The target is a phage protein.

Target sequence: MGTLTIDGKNKILATLTPTTIVLHNVDPTADPTANKVTQPVAIYFSEPNNGLIASEDTVNITVPASATVSHYSLWDANDKCVATGALSSPQFFAEEGIYVIASVSVDLNK

Starting minibinder sequence: SEEEAERVAEEEFEEEYDRSEFTRARTFLFKDGDGRPFYLVQFARQDGNDISIYFEIIFVEDLDN

Predicted complex (target, then binder):
């Protein structure tokens, strides 16, 4: 029982879509405002379609020198943290650099 | 309850995916157009340079309460 219609899924995506990503050096789940390494970086999404939304372009995140990134947080337009997770490739930046996220997607069909 | 929905979602997610590749993220409670409450239980992974977020949808009426 209980599947959402496509219109319902698309409405949920429109409500829950993160708008920015922040990288952290500690798991941010308990306090997403703590241990931020980067500034919020905008994510631009295409229109929701068939219960799926995905970013249109890469997300290029500037990381300051002498910083480690190991986790991310995703934030909505109301400054609420909607997701956290571990980076599959934690990285130390001896010098300022770019951590690249190729895409961010949200899929309600699984 | 949220804990019950998360437990059911973990079991359902493991049927299709290697759960160890994912982290749990925030769970949301919503109502559909008919007022039926459901939980969105979120699983996130980074696969290479892609972040993928999946949800299991668990209606409250399907929980054993």
């Amino acid at each position: 029982m209980g599947t959402l219609t496509i219109d319902g899924k698309n409405k949920i995506l429109a409500t829950l879509t993160p708008t920015t990503i922040v990288l952290h050096n500690v798991d941010p789940t308990a306090d997403p405002t703590a241990n931020k390494v980067t500034q919020p970086v905008a994510i631009y999404f295409s229109e929701p379609n068939n219960g799926l939304i995905a970013s249109e372009d890469t997300v290029n995140i500037t990381v300051p020198a002498s910083a480690t990134v190991s986790h991310y947080s995703l934030w909505d337009a109301n400054d609420k943290c909607v997701a956290t997770g571990a980076l599959s490739s934690p990285q130390f930046f001896a010098e300022e650099g770019i951590y690249v996220i190729a895409s961010v997607s949200v899929d309600l069909n699984k | 309850s949220e804990e019950e929905a998360e437990r059911v979602a973990e079991e359902e997610f493991e049927e299709e995916y290697d759960r160890s590749e994912f982290t749990r993220a925030r769970t949301f409670l919503f109502k559909d157009g008919d007022g039926r409450p459901f939980y969105l239980v979120q699983f996130a992974r980074q696969d290479g340079n892609d972040i993928s977020i999946y949800f299991e949808i668990i209606f409250v009426e399907d929980l054993d309460n």

Every structure and every effect on binding described here is a computer prediction rather than a measurement.

## Step 1: N49L

What happens when the binder's loop residue Asn49 becomes leucine? N49L is predicted to improve binding, and it becomes the baseline. Like asparagine, leucine rests against the target's Ala102 and hydrogen-bonds to it backbone to backbone. A nonpolar side chain may suit alanine better, though the contacts don't explain the gain, and some elsewhere are lost.

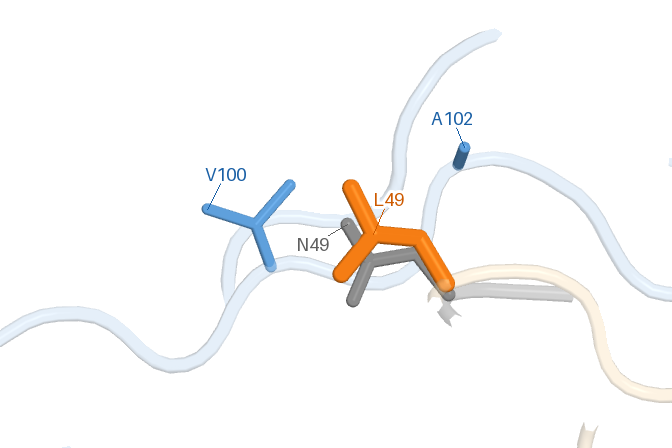
N49L beside the target's Val100 and Ala102, with the old side chain gray, the new one orange and target residues blue. Throughout, dashed lines are the polar contacts of just the one model drawn; the text goes by what most predictions agree on, which may be fewer bonds.

## Step 2: F28H

Can histidine stand in for Phe28 on the binder's first strand? F28H is predicted to impair binding. Phenylalanine lies against the target's Val82, whereas histidine only grazes Val82 and Leu16. In this baseline, the smaller, more polar ring seems to give up hydrophobic contact for nothing in return, so Phe28 stays.

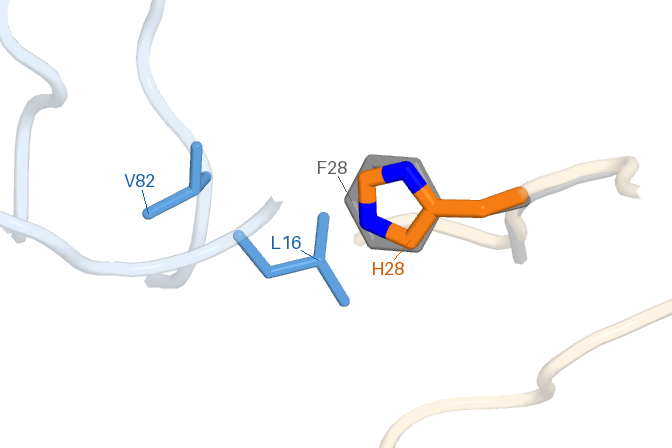
F28H with the target's Leu16 and Val82.

## Step 3: L49R

How does a long, charged side chain fare at binder position 49? With L49R, the prediction is impaired binding. Arginine keeps the contacts with the target's Ala102, reaches Tyr99 to pack and hydrogen-bond, and adds a backbone bond to Ser103. Those additions don't account for the loss, though confining a flexible, charged group may be costly. Leucine remains.

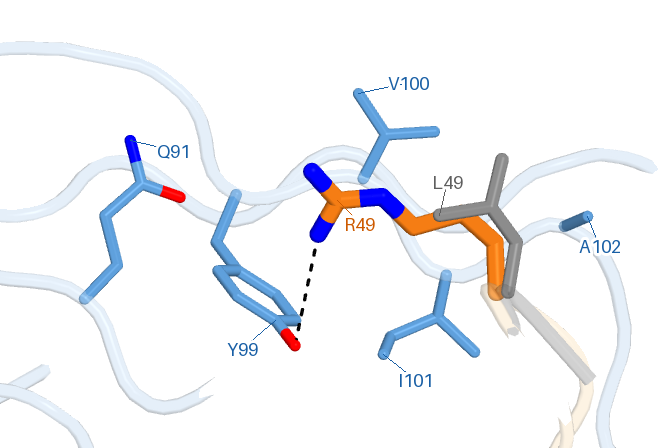
L49R with the target's Tyr99, Val100, Ile101 and Ala102.

## Step 4: D50N

Does the charge on Asp50, in the binder's third strand, matter? D50N leaves predicted binding about the same. Asparagine hydrogen-bonds to the target's Ser103 just as aspartate does, suggesting that the charge is dispensable. The baseline keeps Asp50.

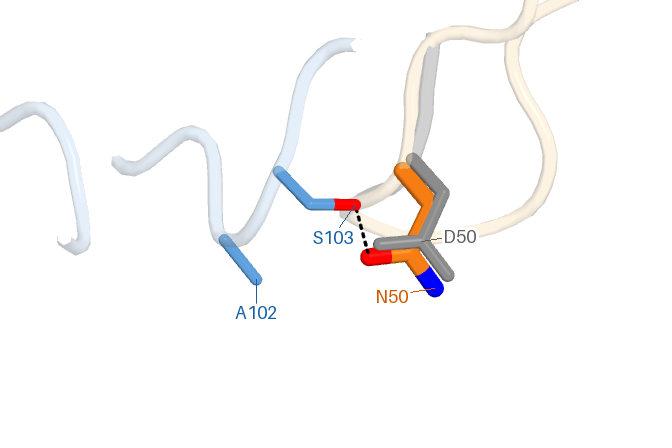
D50N with the target's Ala102 and Ser103.

## Step 5: D50E

What about keeping that charge and lengthening the side chain? Predicted binding hardly moves with D50E. Glutamate loses the hydrogen bond to the target's Ser103, while the binder's Leu49 gains a backbone bond to that serine. Either one offsets the other or the original bond contributes little. The replacement is not kept.

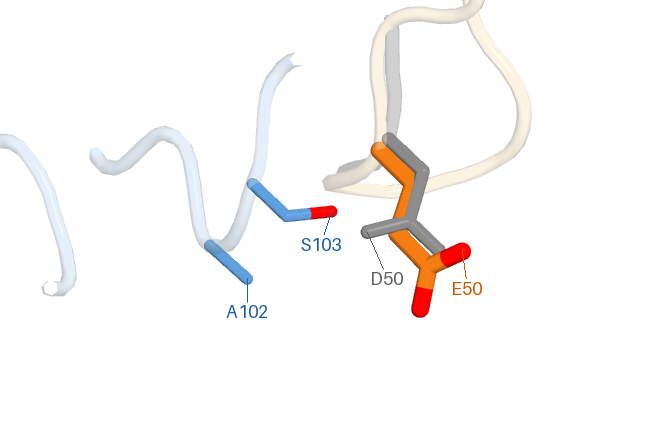
D50E with the target's Ala102 and Ser103.

## Step 6: F28R

Could arginine take the place of the binder's Phe28? F28R is predicted to impair binding. Phenylalanine's contact with the target's Val82 has no clear successor, because the variant cannot be placed reliably on the target. A charge probably sits poorly beside Val82 and Leu16, and the baseline stands.

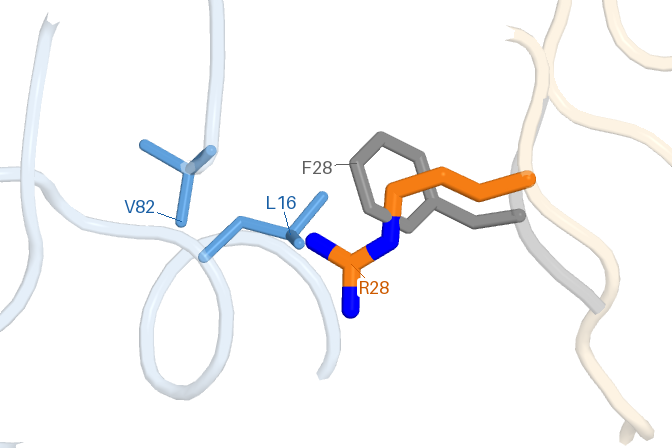
F28R with the target's Leu16 and Val82.

## Step 7: Q46D

What if Gln46, on the binder's second strand, becomes aspartate? Binding is predicted to suffer with Q46D. Both side chains touch the target's Leu87 and Ser88 and hydrogen-bond to the Ser88 backbone, but only glutamine also bonds to Tyr99. Its extra reach and neutral amide appear useful, so it stays.

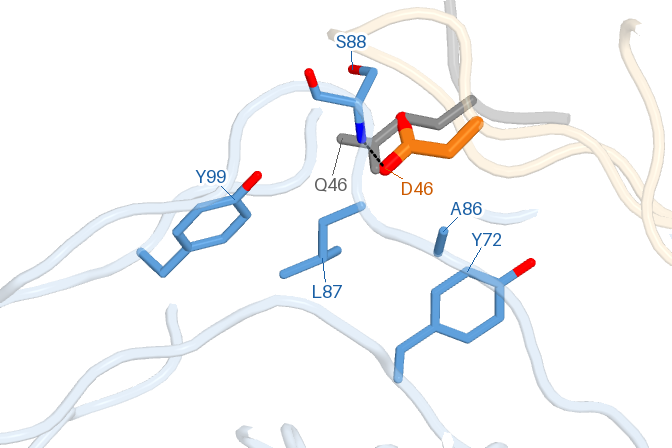
Q46D with the target's Leu87, Ser88 and Tyr99.

## Step 8: I51F

Is there room for an aromatic ring at position 51 in the binder's third strand? I51F is predicted to impair binding. Isoleucine nestles among the target's Tyr72, Ile101 and Val104, while its backbone pairs with Ser103 and Ser105. The phenylalanine variant has no dependable modelled arrangement, so a poor fit of the ring is only an inference. Ile51 is retained.

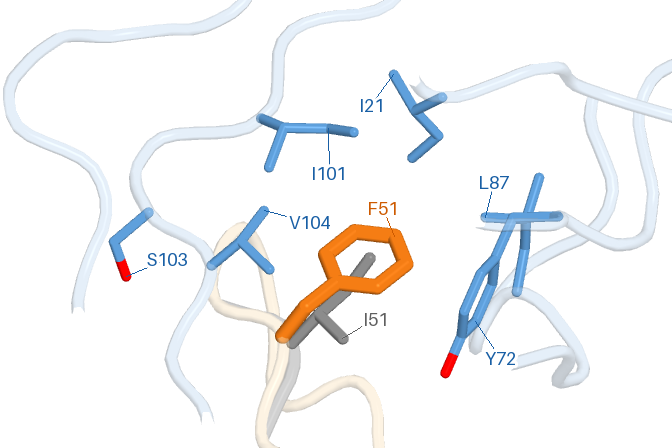
I51F with the target's Tyr72, Ile101, Ser103 and Val104.

## Step 9: F30L

Would leucine do the job of Phe30 on the binder's first strand? F30L impairs predicted binding. Phenylalanine covers Thr15 and Leu16 on a target helix, while leucine touches Ile12 instead. The broad ring probably covers this surface better, and it stays in the baseline.

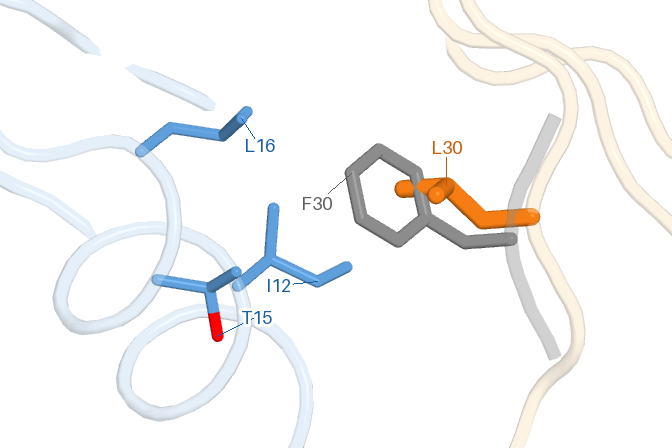
F30L with the target's Ile12, Thr15 and Leu16.

## Step 10: Y54V

How much does the ring of the binder's Tyr54 contribute? Y54V makes little difference to predicted binding. Tyrosine leans on the target's Asp107 from the third strand, and the shorter valine scarcely reaches it. That contact appears to count for little, and the baseline is unchanged.

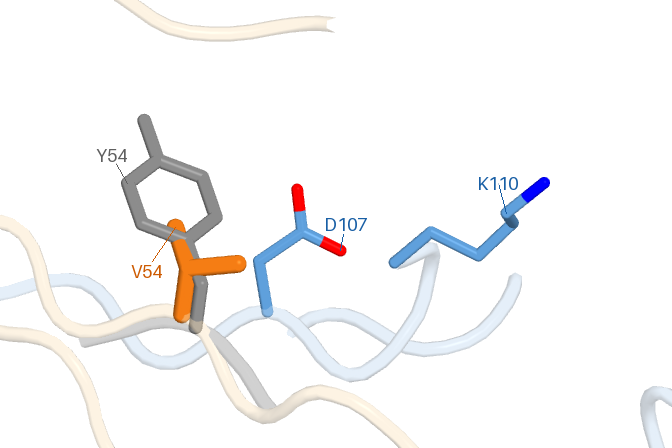
Y54V with the target's Asp107 and Lys110.

## Step 11: F38D

Can the binder's second strand take aspartate in place of Phe38? F38D is predicted to impair binding severely. Phenylalanine sits against the target's Leu4 and Ile12, and with aspartate no trustworthy complex emerges. Putting a small, charged group on this greasy patch likely removes packing and strands a charge away from water. The replacement is dropped.

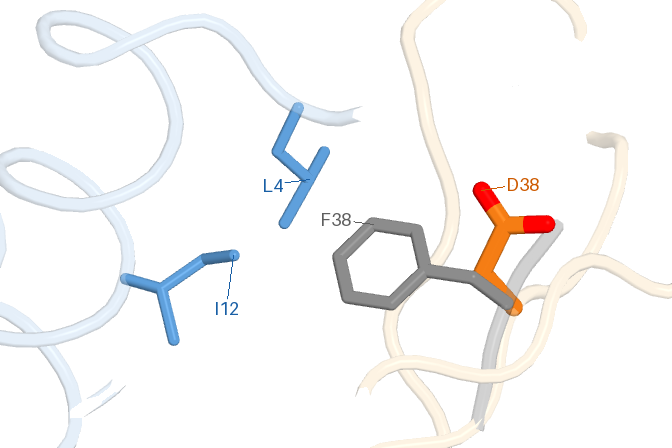
F38D laid onto the baseline's pose, with the target's Leu4 and Ile12.

## Step 12: R26M

What does methionine do in place of Arg26 on the binder's first strand? R26M is predicted to improve binding. In the baseline, arginine merely brushes the target's Cys81, but methionine settles along Cys81, Val82 and Ala83. Its flexible, uncharged chain seems a good match for these nonpolar residues, even though the binder's Phe55 loses a backbone bond to the target's Asp107. Met26 joins Leu49 in the baseline.

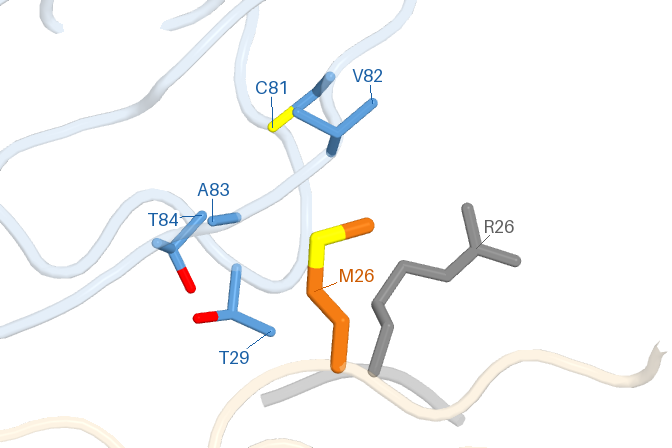
R26M with the target's Cys81, Val82, Ala83 and Thr84.

## Step 13: I51W

How does tryptophan compare with the binder's Ile51? The prediction for I51W is impaired binding. Tryptophan preserves isoleucine's packing and backbone pairing and also reaches the target's Ile21 and Leu87. However, the binder's Gln42 loses its hydrogen bond to the target's Val82 backbone, while other contacts form. Taken with I51F, this suggests that bulky rings strain the fit, although the contacts alone don't establish it. Isoleucine stays.

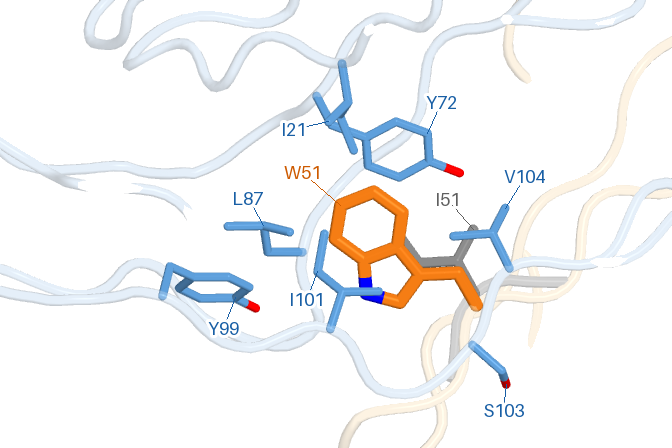
I51W with the target's Ile21, Tyr72, Leu87, Ile101 and Val104.

## Step 14: A25G

What follows from removing the methyl group of Ala25 on the binder's first strand? A25G is predicted to improve binding and is carried forward. Alanine touches the target's Thr84, which glycine barely does. Meanwhile, the binder's Met26 picks up Thr84, and its Thr23 packs against the target's Ala86 and hydrogen-bonds to that residue's backbone. Glycine may supply the room or flexibility for its neighbours to settle.

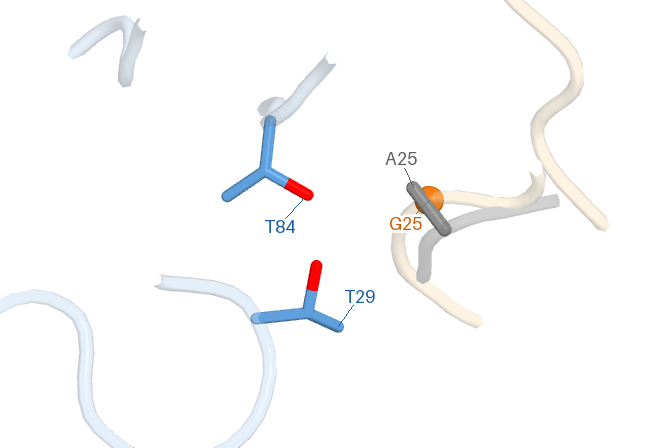
A25G with the target's Thr29 and Thr84.

## Step 15: F28H

How does histidine fare at binder position 28 with Met26 and Gly25 in place? This time, F28H is predicted to improve binding. Histidine matches phenylalanine's packing against the target's Leu16 and Val82 and adds a hydrogen bond to the Val82 backbone. The binder's Gln42 gives up its own bond to that backbone, and Thr23 leaves the target's Ala86, while the binder's Ile53 and Ile57 gain contact with the target's Tyr72 and Lys9, respectively.

The nearby replacements probably let histidine sit differently than in step 2, though neither is isolated as the cause. His28 enters the baseline.

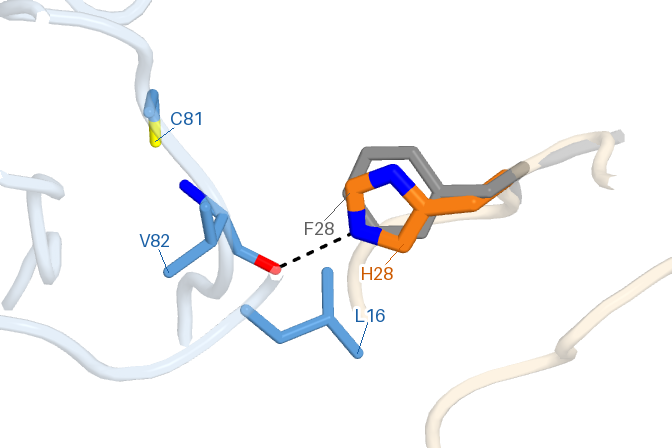
F28H with the target's Leu16, Cys81 and Val82.

## Step 16: F13D

What happens when Phe13, in the binder's helix, becomes aspartate? F13D brings a large predicted impairment of binding. Phenylalanine makes only glancing contact with the target's Lys110, yet the aspartate variant has no credible placement on the target. So faint a contact can't explain the result, and Phe13 may instead support the binder's own fold. It is kept.

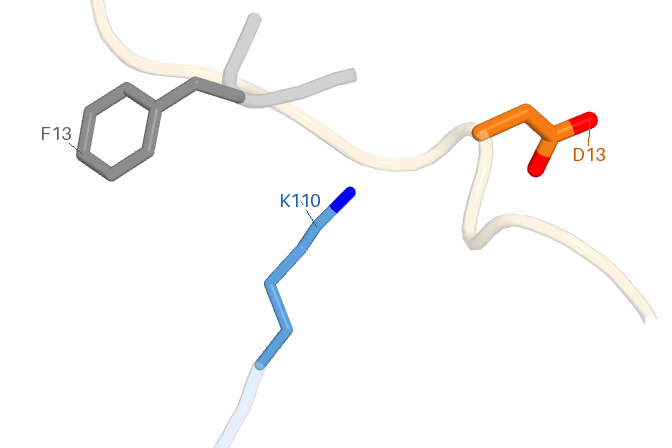
F13D laid onto the baseline's pose, with the target's Lys110.

## Step 17: L49V

Will a smaller nonpolar residue serve at binder position 49? Predicted binding is essentially unchanged by L49V. Valine keeps leucine's packing and backbone hydrogen bond with the target's Ala102, so the extra length seems unnecessary. The baseline keeps leucine.

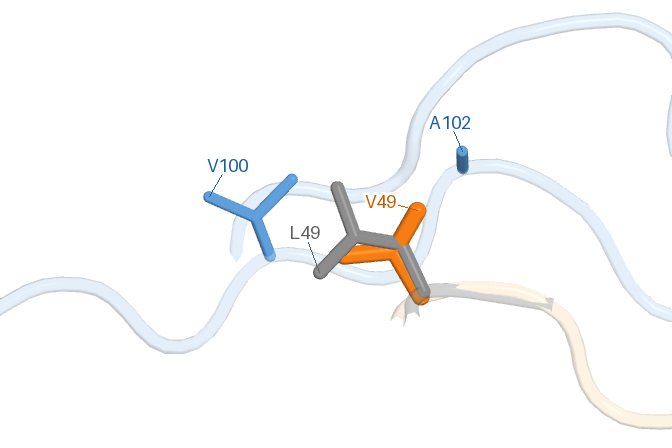
L49V with the target's Val100 and Ala102.

## What this target wants

The best design carries A25G + R26M + F28H + N49L. It is predicted to bind far better than the starting design, with a confidently modelled interface.

Final sequence: SEEEAERVAEEEFEEEYDRSEFTRGMTHLFKDGDGRPFYLVQFARQDGLDISIYFEIIFVEDLDN

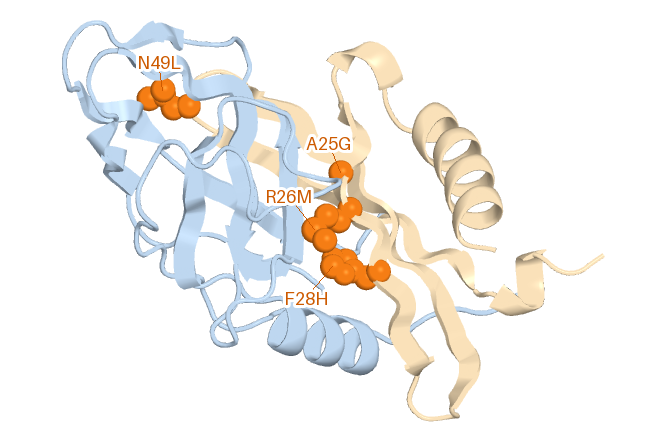
The whole final complex, with the target pale blue, the binder pale orange and side chains that differ from the start as orange spheres.

The predictions favor a binder whose third strand pairs with the target's backbone from Ser103 to Asp107, through Ile51, Ile53 and Phe55, with hydrophobic side chains packed alongside. Binder position 51 prefers isoleucine to larger aromatics. Phenylalanines at 30 and 38 cover the target's Leu4, Ile12, Thr15 and Leu16, and Gln46 reaches both the target's Ser88 and Tyr99.

Along the target's Cys81 to Thr84, the predictions favor methionine at binder position 26 with glycine at 25. Histidine at 28 is favored in their company, where it can both pack and hydrogen-bond. Position 49 suits a modest nonpolar residue such as leucine or valine, while 50 and 54 tolerate the replacements tried.

The changes to avoid are arginine at 28 or 49, leucine at 30, and aspartate at 46 or, above all, at 13 or 38. Extra contacts are no guarantee either, since Arg49 and Trp51 each touch more of the target yet impair predicted binding.